# Reading a minibinder interface on a COQ10 START domain protein

The surface this binder covers has two parts: a helical stretch that displays nonpolar side chains alongside positively charged ones, and a neighbouring strand with its adjoining loop. It belongs to a coenzyme Q-binding protein COQ10 START domain-containing protein from Pseudomonadota.

Target sequence: MLNVHKVNRSLILPYSSAEMYDLANNVEAYHEFLPWCSGSAVLERDEACAIARIDVSYKGMKSSFTTRNELNPNQQIYLSLVEGPFSALEGKWLFDSLDKVACRVSLAVEFAFSSRLIEKTMAPVFTHICGDLIDAFAGRAEQVHGERRFA

Starting sequence of the 75-residue minibinder: ESLLEKLRKVPGVDPDDVQIFKEYDELVETGKYRNFSKGMRKNMRKTYREITRKYLPQYLGEVVAAQAALEAALQ

Predicted structure:
Amino acid sequence: MLNVHKVNRSLILPYSSAEMYDLANNVEAYHEFLPWCSGSAVLERDEACAIARIDVSYKGMKSSFTTRNELNPNQQIYLSLVEGPFSALEGKWLFDSLDKVACRVSLAVEFAFSSRLIEKTMAPVFTHICGDLIDAFAGRAEQVHGERRFA
Amino acid sequence: ESLLEKLRKVPGVDPDDVQIFKEYDELVETGKYRNFSKGMRKNMRKTYREITRKYLPQYLGEVVAAQAALEAALQ
């Protein structure tokens, strides 16, 4: 029986919900700052939805997956599996505004792999990648918007 | 008798290890093994050898040789 893996992270950042949402929604830029991301593209987009492909290259392992991203501007992105080595994948970004210059960013990801063999090879890598995502986006926010401090 | 059938007979064998053997054999038999990246295939071969070493060490040489032949055929 295949295991469900769960990663939940939350962080309060001195960037607005709109600023952090825009970074998370800009999938095409992921390869610029996520070291494990060897490629990223938006295959389709409309006002409510994007189809995104992420290519992973980490410690010699290469894989790709595609998600359907349901968009609630400046508040939420809900990710579901389109294609990949998973039997299930769901993710949720939440951007809770605390004031005009700060937000709480949360990421919850649940996933199960399509086989025991794939799980043995990929689960530690993917759990690590998901666990580090918020810290990576915090670093990107500093890179794009400059260093900020809470008042 | 296949290595999978021999593995199933090992007293106390971990069912997850049996399932991994089965999945690897299926990928090879169906031709789907070639669809994985070089790094993924390397890790799959390593996992299979680790299980072989744990339960069926007398067959490790045979597994190594078969895996080398499999990779050569993909090139």
């Amino acid at each position: 029986m295949l295991n469900v893996h769960k990663v939940n992270r939350s962080l309060i950042l001195p960037y607005s919900s709109a600023e952090m949402y825009d970074l998370a929604n800009n999938v095409e830029a992921y390869h610029e700052f996520l070291p494990w991301c060897s490629g990223s593209a938006v295959l389709e987009r409309d006002e409510a939805c994007a189809i995104a492909r992420i290519d992973v290259s980490y410690k010699g392992m290469k894989s790709s997956f595609t998600t359907r991203n349901e968009l609630n501007p400046n508040q939420q992105i809900y990710l579901s599996l389109v294609e990949g080595p998973f039997s299930a994948l769901e993710g949720k970004w939440l951007f809770d505004s605390l004031d005009k210059v700060a937000c709480r960013v949360s990421l919850a990801v649940e996933f199960a792999f399509s086989s025991r063999l794939i799980e043995k090879t990929m689960a530690p890598v993917f759990t690590h990648i998901c666990g580090d995502l918020i810290d990576a986006f915090a670093g990107r926010a500093e890179q794009v918007h400059g260093e900020r401090r809470f008042a | 008798e296949s290595l999978l059938e021999k593995l199933r007979k090992v007293p106390g064998v971990d069912p997850d290890d049996v399932q991994i053997f089965k999945e690897y054999d299926e990928l090879v038999e169906t031709g789907k093994y070639r669809n994985f990246s070089k790094g993924m295939r390397k890790n799959m071969r390593k996992t299979y050898r680790e299980i072989t070493r744990k339960y069926l060490p007398q067959y490790l040489g045979e597994v190594v040789a078969a895996q080398a032949a499999l990779e050569a055929a993909l090139q």

All structures and binding outcomes here are computed, not measured in a laboratory.

In the starting model, the binder's second and third helices lie against target residues in the stretch from Ser115 to Met122. Binder Asp16 forms a salt bridge with target Arg116, and binder Glu23 hydrogen-bonds to the backbone of target Arg116 and Leu117. Each mutant is made from the running best, initially the starting design, and compared with it.

## Q19D

Binder Gln19, in helix 2, rests against target Arg116. Does replacing it with aspartate hurt binding?

Prediction: Yes, it hurts predicted binding severely. The mutant cannot be placed reliably on the target, so there are no new contacts to explain the loss. An acid near arginine looks attractive, but aspartate may be too short to pack as glutamine does, and it is less favorable in helices. The starting design stays.

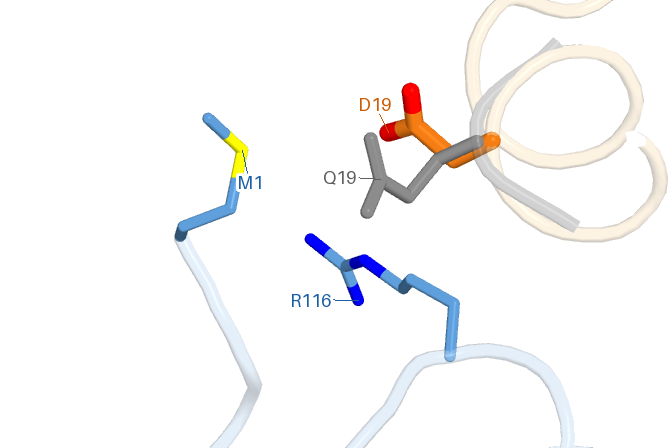
Q19D near target Met1 and Arg116, with the old side chain in gray, the new one in orange and target residues in blue. Here and below, any dashes link polar atoms that lie close in one sampled model; some don't hold up in repeat predictions, and the text doesn't count them.

## N43Q/V64E

Binder Asn43, in helix 3, touches target Thr121, while binder Val64, in helix 4, has no consistent target contact. Could glutamine at 43 and glutamate at 64 weaken the interaction?

Prediction: Unlikely; together they should strengthen it. Gln43 reaches target Met61 as well as Thr121. Binder Met40 also gains target Thr121, while binder Thr47 loses target Leu117. Glutamine's extra reach is a plausible reason, but neither replacement is tested alone. Both are carried forward.

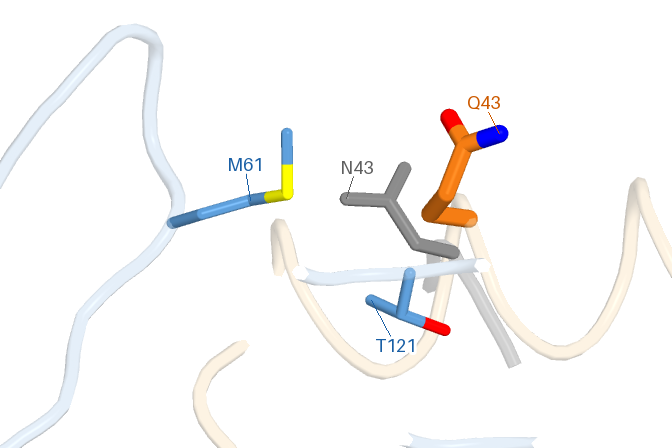
N43Q beside target Met61 and Thr121.

## S37D

Binder Ser37, in the loop before helix 3, lies against target Lys62 and hydrogen-bonds to its backbone. Is binding preserved, improved, or reduced with aspartate here?

Prediction: Improved, in the model. Asp37 keeps both interactions, although a backbone hydrogen bond between binder Gly39 and target Gly60 disappears. The contacts alone do not explain the gain; perhaps aspartate adds a favorable charge near the lysine while remaining short enough to fit. S37D joins the running best.

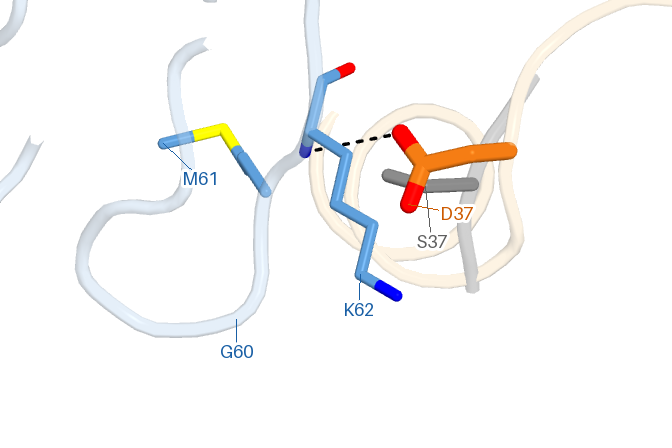
S37D with target Gly60, Met61 and Lys62.

## M40E

Binder Met40, in helix 3, nestles among target Met61, Thr121 and Met122. With glutamate in its place, how does the binder compare with the running best?

Prediction: It is expected to bind far worse. Glu40 retains only target Met122. Methionine probably bridges the target's strand and helix through nonpolar packing, in a spot where a carboxylate would shed water without compensation. Met40 stays.

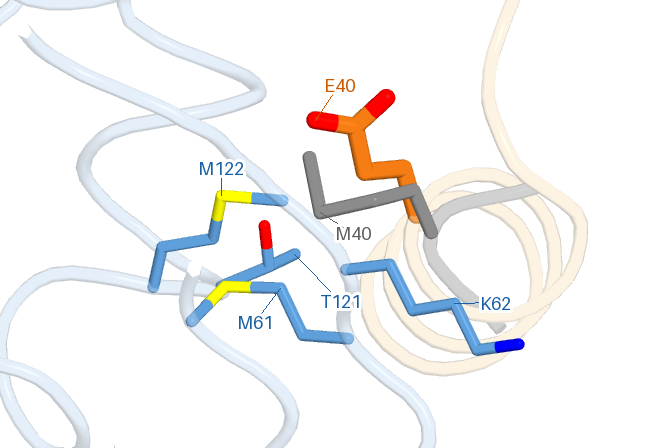
M40E among target Met61, Lys62, Thr121 and Met122.

## M44F

Binder Met44, a turn further along helix 3, contacts target Leu117. Does phenylalanine here hurt binding?

Prediction: No, it is predicted to help. Phe44 keeps target Leu117 and adds Thr121. The broad, rigid ring likely covers this face of the target helix more fully than a flexible methionine does. M44F is carried forward.

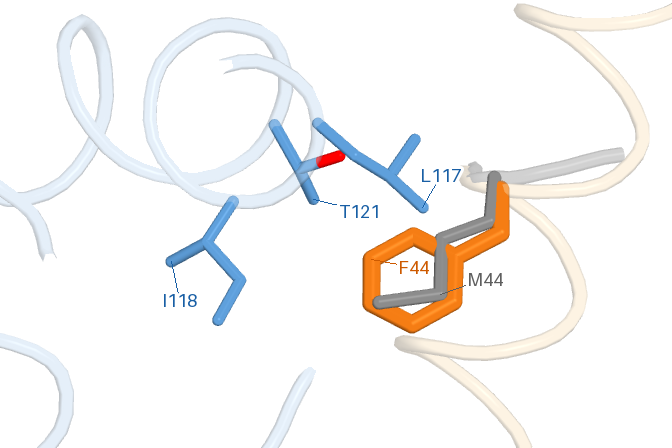
M44F next to target Leu117, Ile118 and Thr121.

## R8K

Binder Arg8, in helix 1, makes no lasting contact with the target. Could lysine here weaken the interaction?

Prediction: Unlikely; it should stay similar. Lys8 does not engage the target either, and a swap that keeps the charge away from the interface presumably changes little. The running best keeps Arg8.

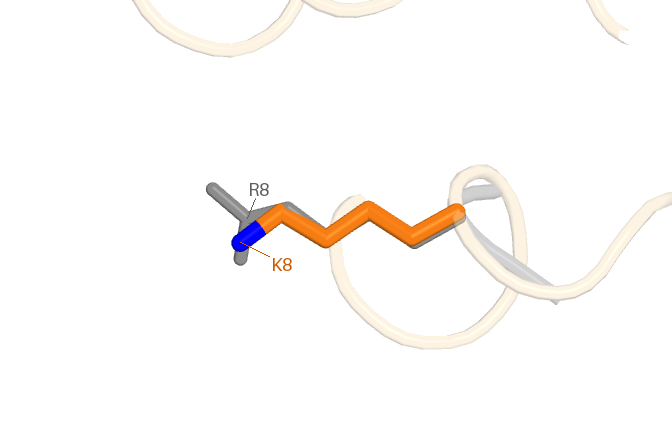
R8K, with no target residue near enough to be drawn.

## D37E

Binder Asp37 sits against target Lys62 and hydrogen-bonds to its backbone. Is binding preserved, improved, or reduced when this loop residue becomes glutamate?

Prediction: Reduced, according to the model. Glu37 still touches target Lys62 but loses the hydrogen bond, and a new contact between binder Phe44 and target Ile118 does not compensate. Since the charge is unchanged, the longer side chain probably fits the strand less well. Asp37 stays.

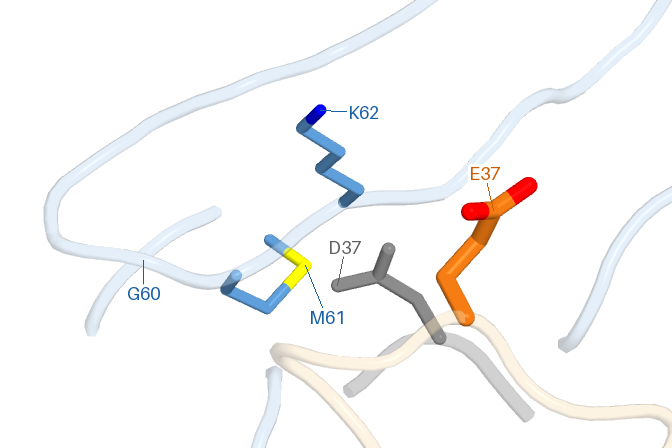
D37E alongside target Gly60, Met61 and Lys62.

## I20R

Binder Ile20, in helix 2, presses against target Arg116 and Leu117. Following its replacement by arginine, how does the binder compare with the running best?

Prediction: Its computed binding is far worse, and no dependable arrangement of the complex emerges. A likely cause is that arginine removes compact nonpolar packing and brings a positive charge close to target Arg116 and Lys120. Ile20 is retained.

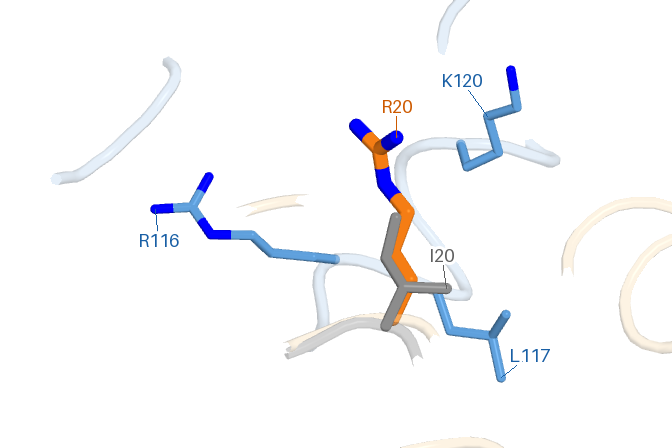
I20R near target Arg116, Leu117 and Lys120.

## L27M

Binder Leu27, in helix 2, only grazes target Leu117. Does methionine here hurt binding?

Prediction: No, predicted binding is essentially unchanged. Met27 now settles against target Leu117, as do binder Tyr24 and Thr47. These added contacts bring no clear benefit, possibly because that leucine is already well covered. Leu27 stays.

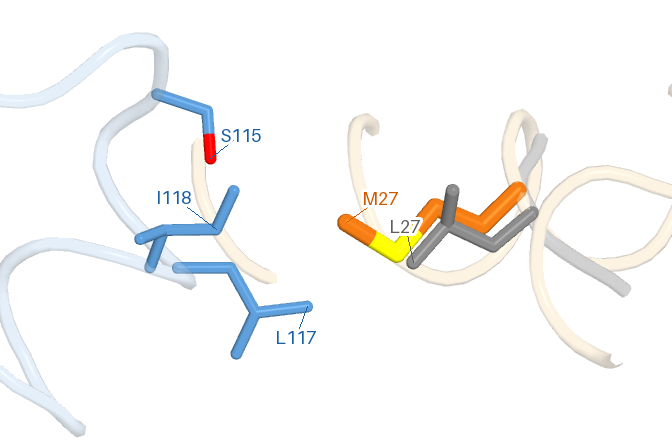
L27M with target Ser115, Leu117 and Ile118.

## Q43E

Binder Gln43, in helix 3, spans target Met61 and Thr121. Could glutamate here weaken the interaction?

Prediction: Unlikely; it should remain about the same. Glu43 touches the same residues, though binder Asp37 loses its hydrogen bond to the backbone of target Lys62. Reach seems to matter more than charge at 43. The result also suggests that losing this hydrogen bond is not the whole explanation for D37E. Gln43 is kept.

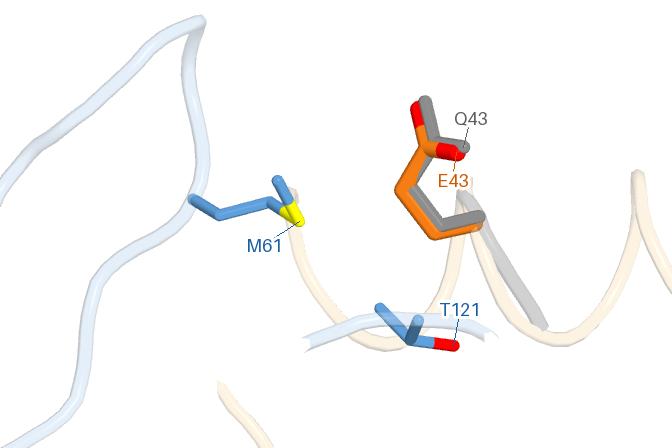
Q43E beside target Met61 and Thr121.

## D37S/M40I

Binder Asp37 hydrogen-bonds to the backbone of target Lys62, and binder Met40 contacts target Met61, Thr121 and Met122. Is binding preserved, improved, or reduced with serine back at 37 and isoleucine at 40?

Prediction: Reduced, in the computed comparison. Ser37 keeps the hydrogen bond and packing. Ile40 holds both target methionines but misses Thr121, while binder Phe44 gains target Ile118. Serine has already fared worse than aspartate, so the reversal may account for the loss, and isoleucine's share is unknown. Neither replacement is kept.

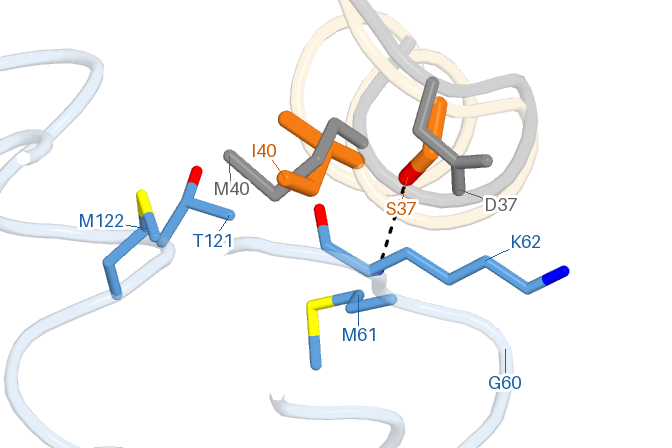
D37S/M40I with target Gly60, Met61, Lys62, Thr121 and Met122.

## I20W/D37H

Binder Ile20 meets target Arg116 and Leu117, while binder Asp37 holds the backbone of target Lys62. With tryptophan at 20 and histidine at 37, how does the binder compare with the running best?

Prediction: It is modelled to bind far worse, with no trustworthy placement on the target. Tryptophan may crowd the target helix, and histidine swaps a short acid for a ring, but their effects cannot be separated. The running best is unchanged.

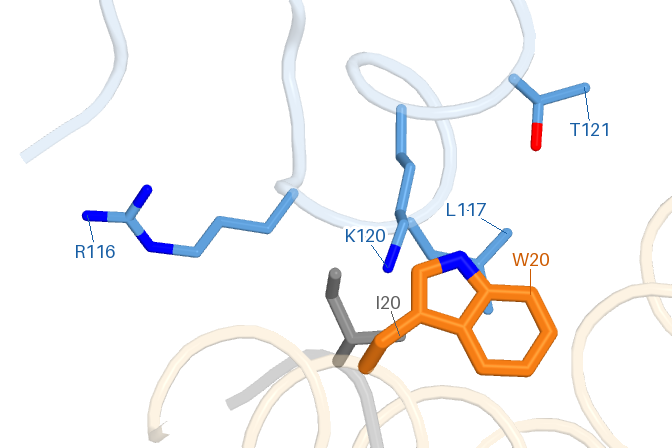
I20W near target Arg116, Leu117, Lys120 and Thr121.

## D37M/F44Y

Binder Asp37 links the loop to target Lys62, and binder Phe44 covers target Leu117 and Thr121. Do methionine at 37 and tyrosine at 44 hurt binding?

Prediction: Yes, they are expected to hurt it greatly. The model finds no convincing bound position. Methionine cannot make aspartate's side-chain hydrogen bond, and tyrosine may push a hydroxyl into nonpolar packing; either or both could be responsible. Both replacements are dropped.

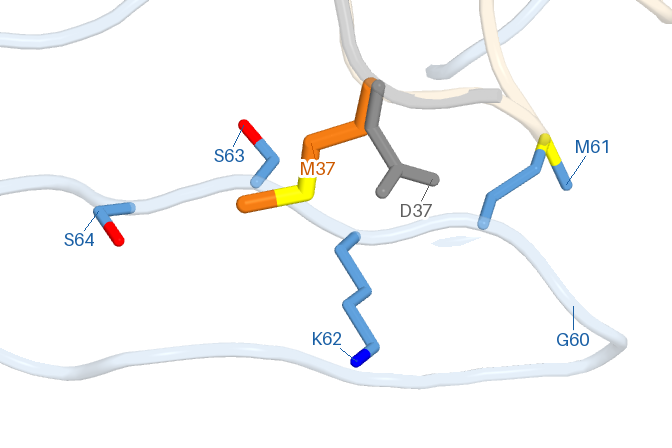
D37M, with the mutant laid onto the earlier design's pose, beside target residues Gly60 through Ser64.

## I20T/T47S

Binder Ile20 lies against target Arg116 and Leu117, while binder Thr47, in helix 3, just brushes target Lys120. Could threonine at 20 and serine at 47 weaken the interaction?

Prediction: Yes, they likely weaken it. Thr20 contacts target Leu117 and Lys120 but no longer Arg116, and Ser47 only skims Leu117 and Lys120. Binder Phe44 gains target Ile118. A smaller, more polar residue at 20 may pack less effectively, though the change at 47 could contribute. Neither is carried forward.

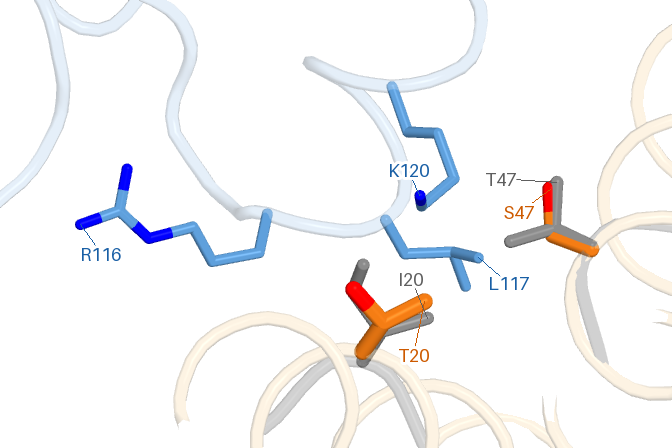
I20T/T47S with target Arg116, Leu117 and Lys120.

## F36Y

Binder Phe36, in the loop, leans on target Ile118. Is binding preserved, improved, or reduced with tyrosine here?

Prediction: Preserved, in the model. Tyr36 keeps the contact, and binder Phe44 also reaches target Ile118. The ring probably does the same job with or without a hydroxyl. Phe36 stays.

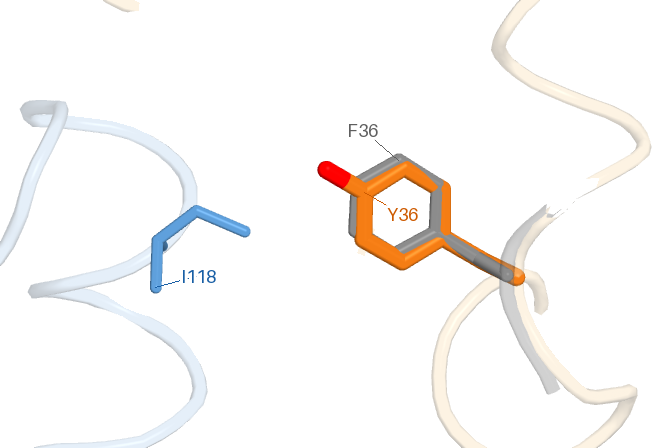
F36Y next to target Ile118.

## F36W

Binder Phe36 has target Ile118 as its packing partner. With the larger tryptophan in this loop position, how does the binder compare with the running best?

Prediction: It is expected to bind comparably. Trp36 still rests on target Ile118, and binder Thr47 gains contact with target Leu117. The position appears to have room for a bigger ring without profiting from it. Phe36 is retained.

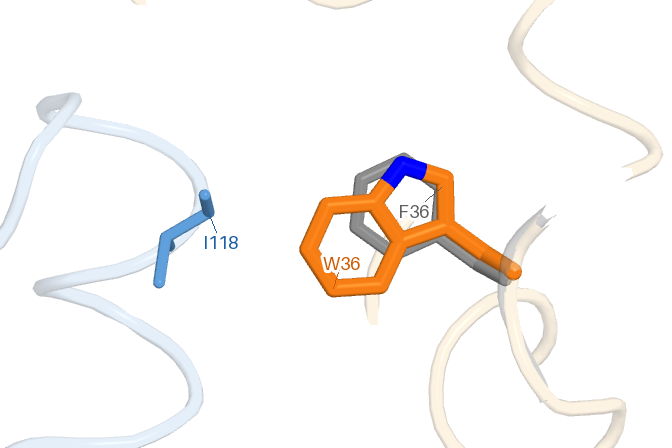
F36W next to target Ile118.

## N43Q/V64E/S37D/M44F

The overall best design combines these four replacements. It is predicted to bind far better than the starting design, and its interface is modelled with confidence.

Final sequence: ESLLEKLRKVPGVDPDDVQIFKEYDELVETGKYRNFDKGMRKQFRKTYREITRKYLPQYLGEVEAAQAALEAALQ

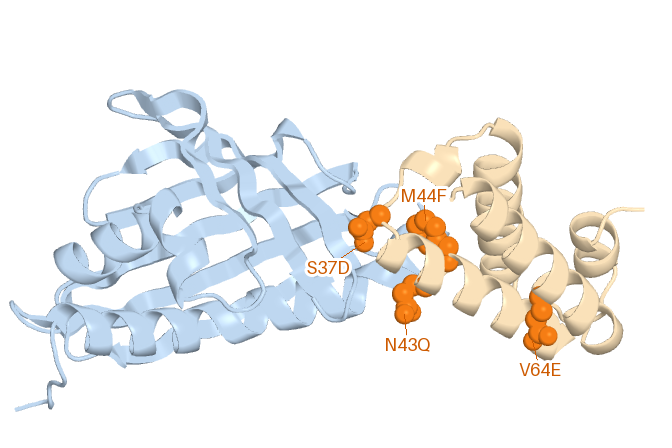
The whole final complex, with the target in pale blue, the binder in pale orange and side chains that differ from the start as orange spheres.

## What this target wants from a binder

Around target Arg116 and Leu117, the predictions favor glutamine at binder position 19 and a compact nonpolar side chain, isoleucine, at 20. Binder Asp16 and Glu23 supply a salt bridge and hydrogen bonds here, although neither is varied.

Across target Met61, Leu117, Thr121 and Met122, they favor continuous packing from binder helix 3: methionine at 40, the reach of glutamine or glutamate at 43, and phenylalanine at 44. In the binder loop, aspartate at 37 suits target Lys62 better than serine or glutamate does, while phenylalanine, tyrosine or tryptophan at 36 can cover target Ile118.

The predictions argue against aspartate at binder position 19, arginine at 20 and glutamate at 40. Tryptophan or threonine at 20, histidine or methionine at 37 and tyrosine at 44 also warrant caution, though they appear only in paired replacements. Overall, the models reward side chains whose length and polarity fit their site, and an opposite charge or an extra contact is not enough by itself.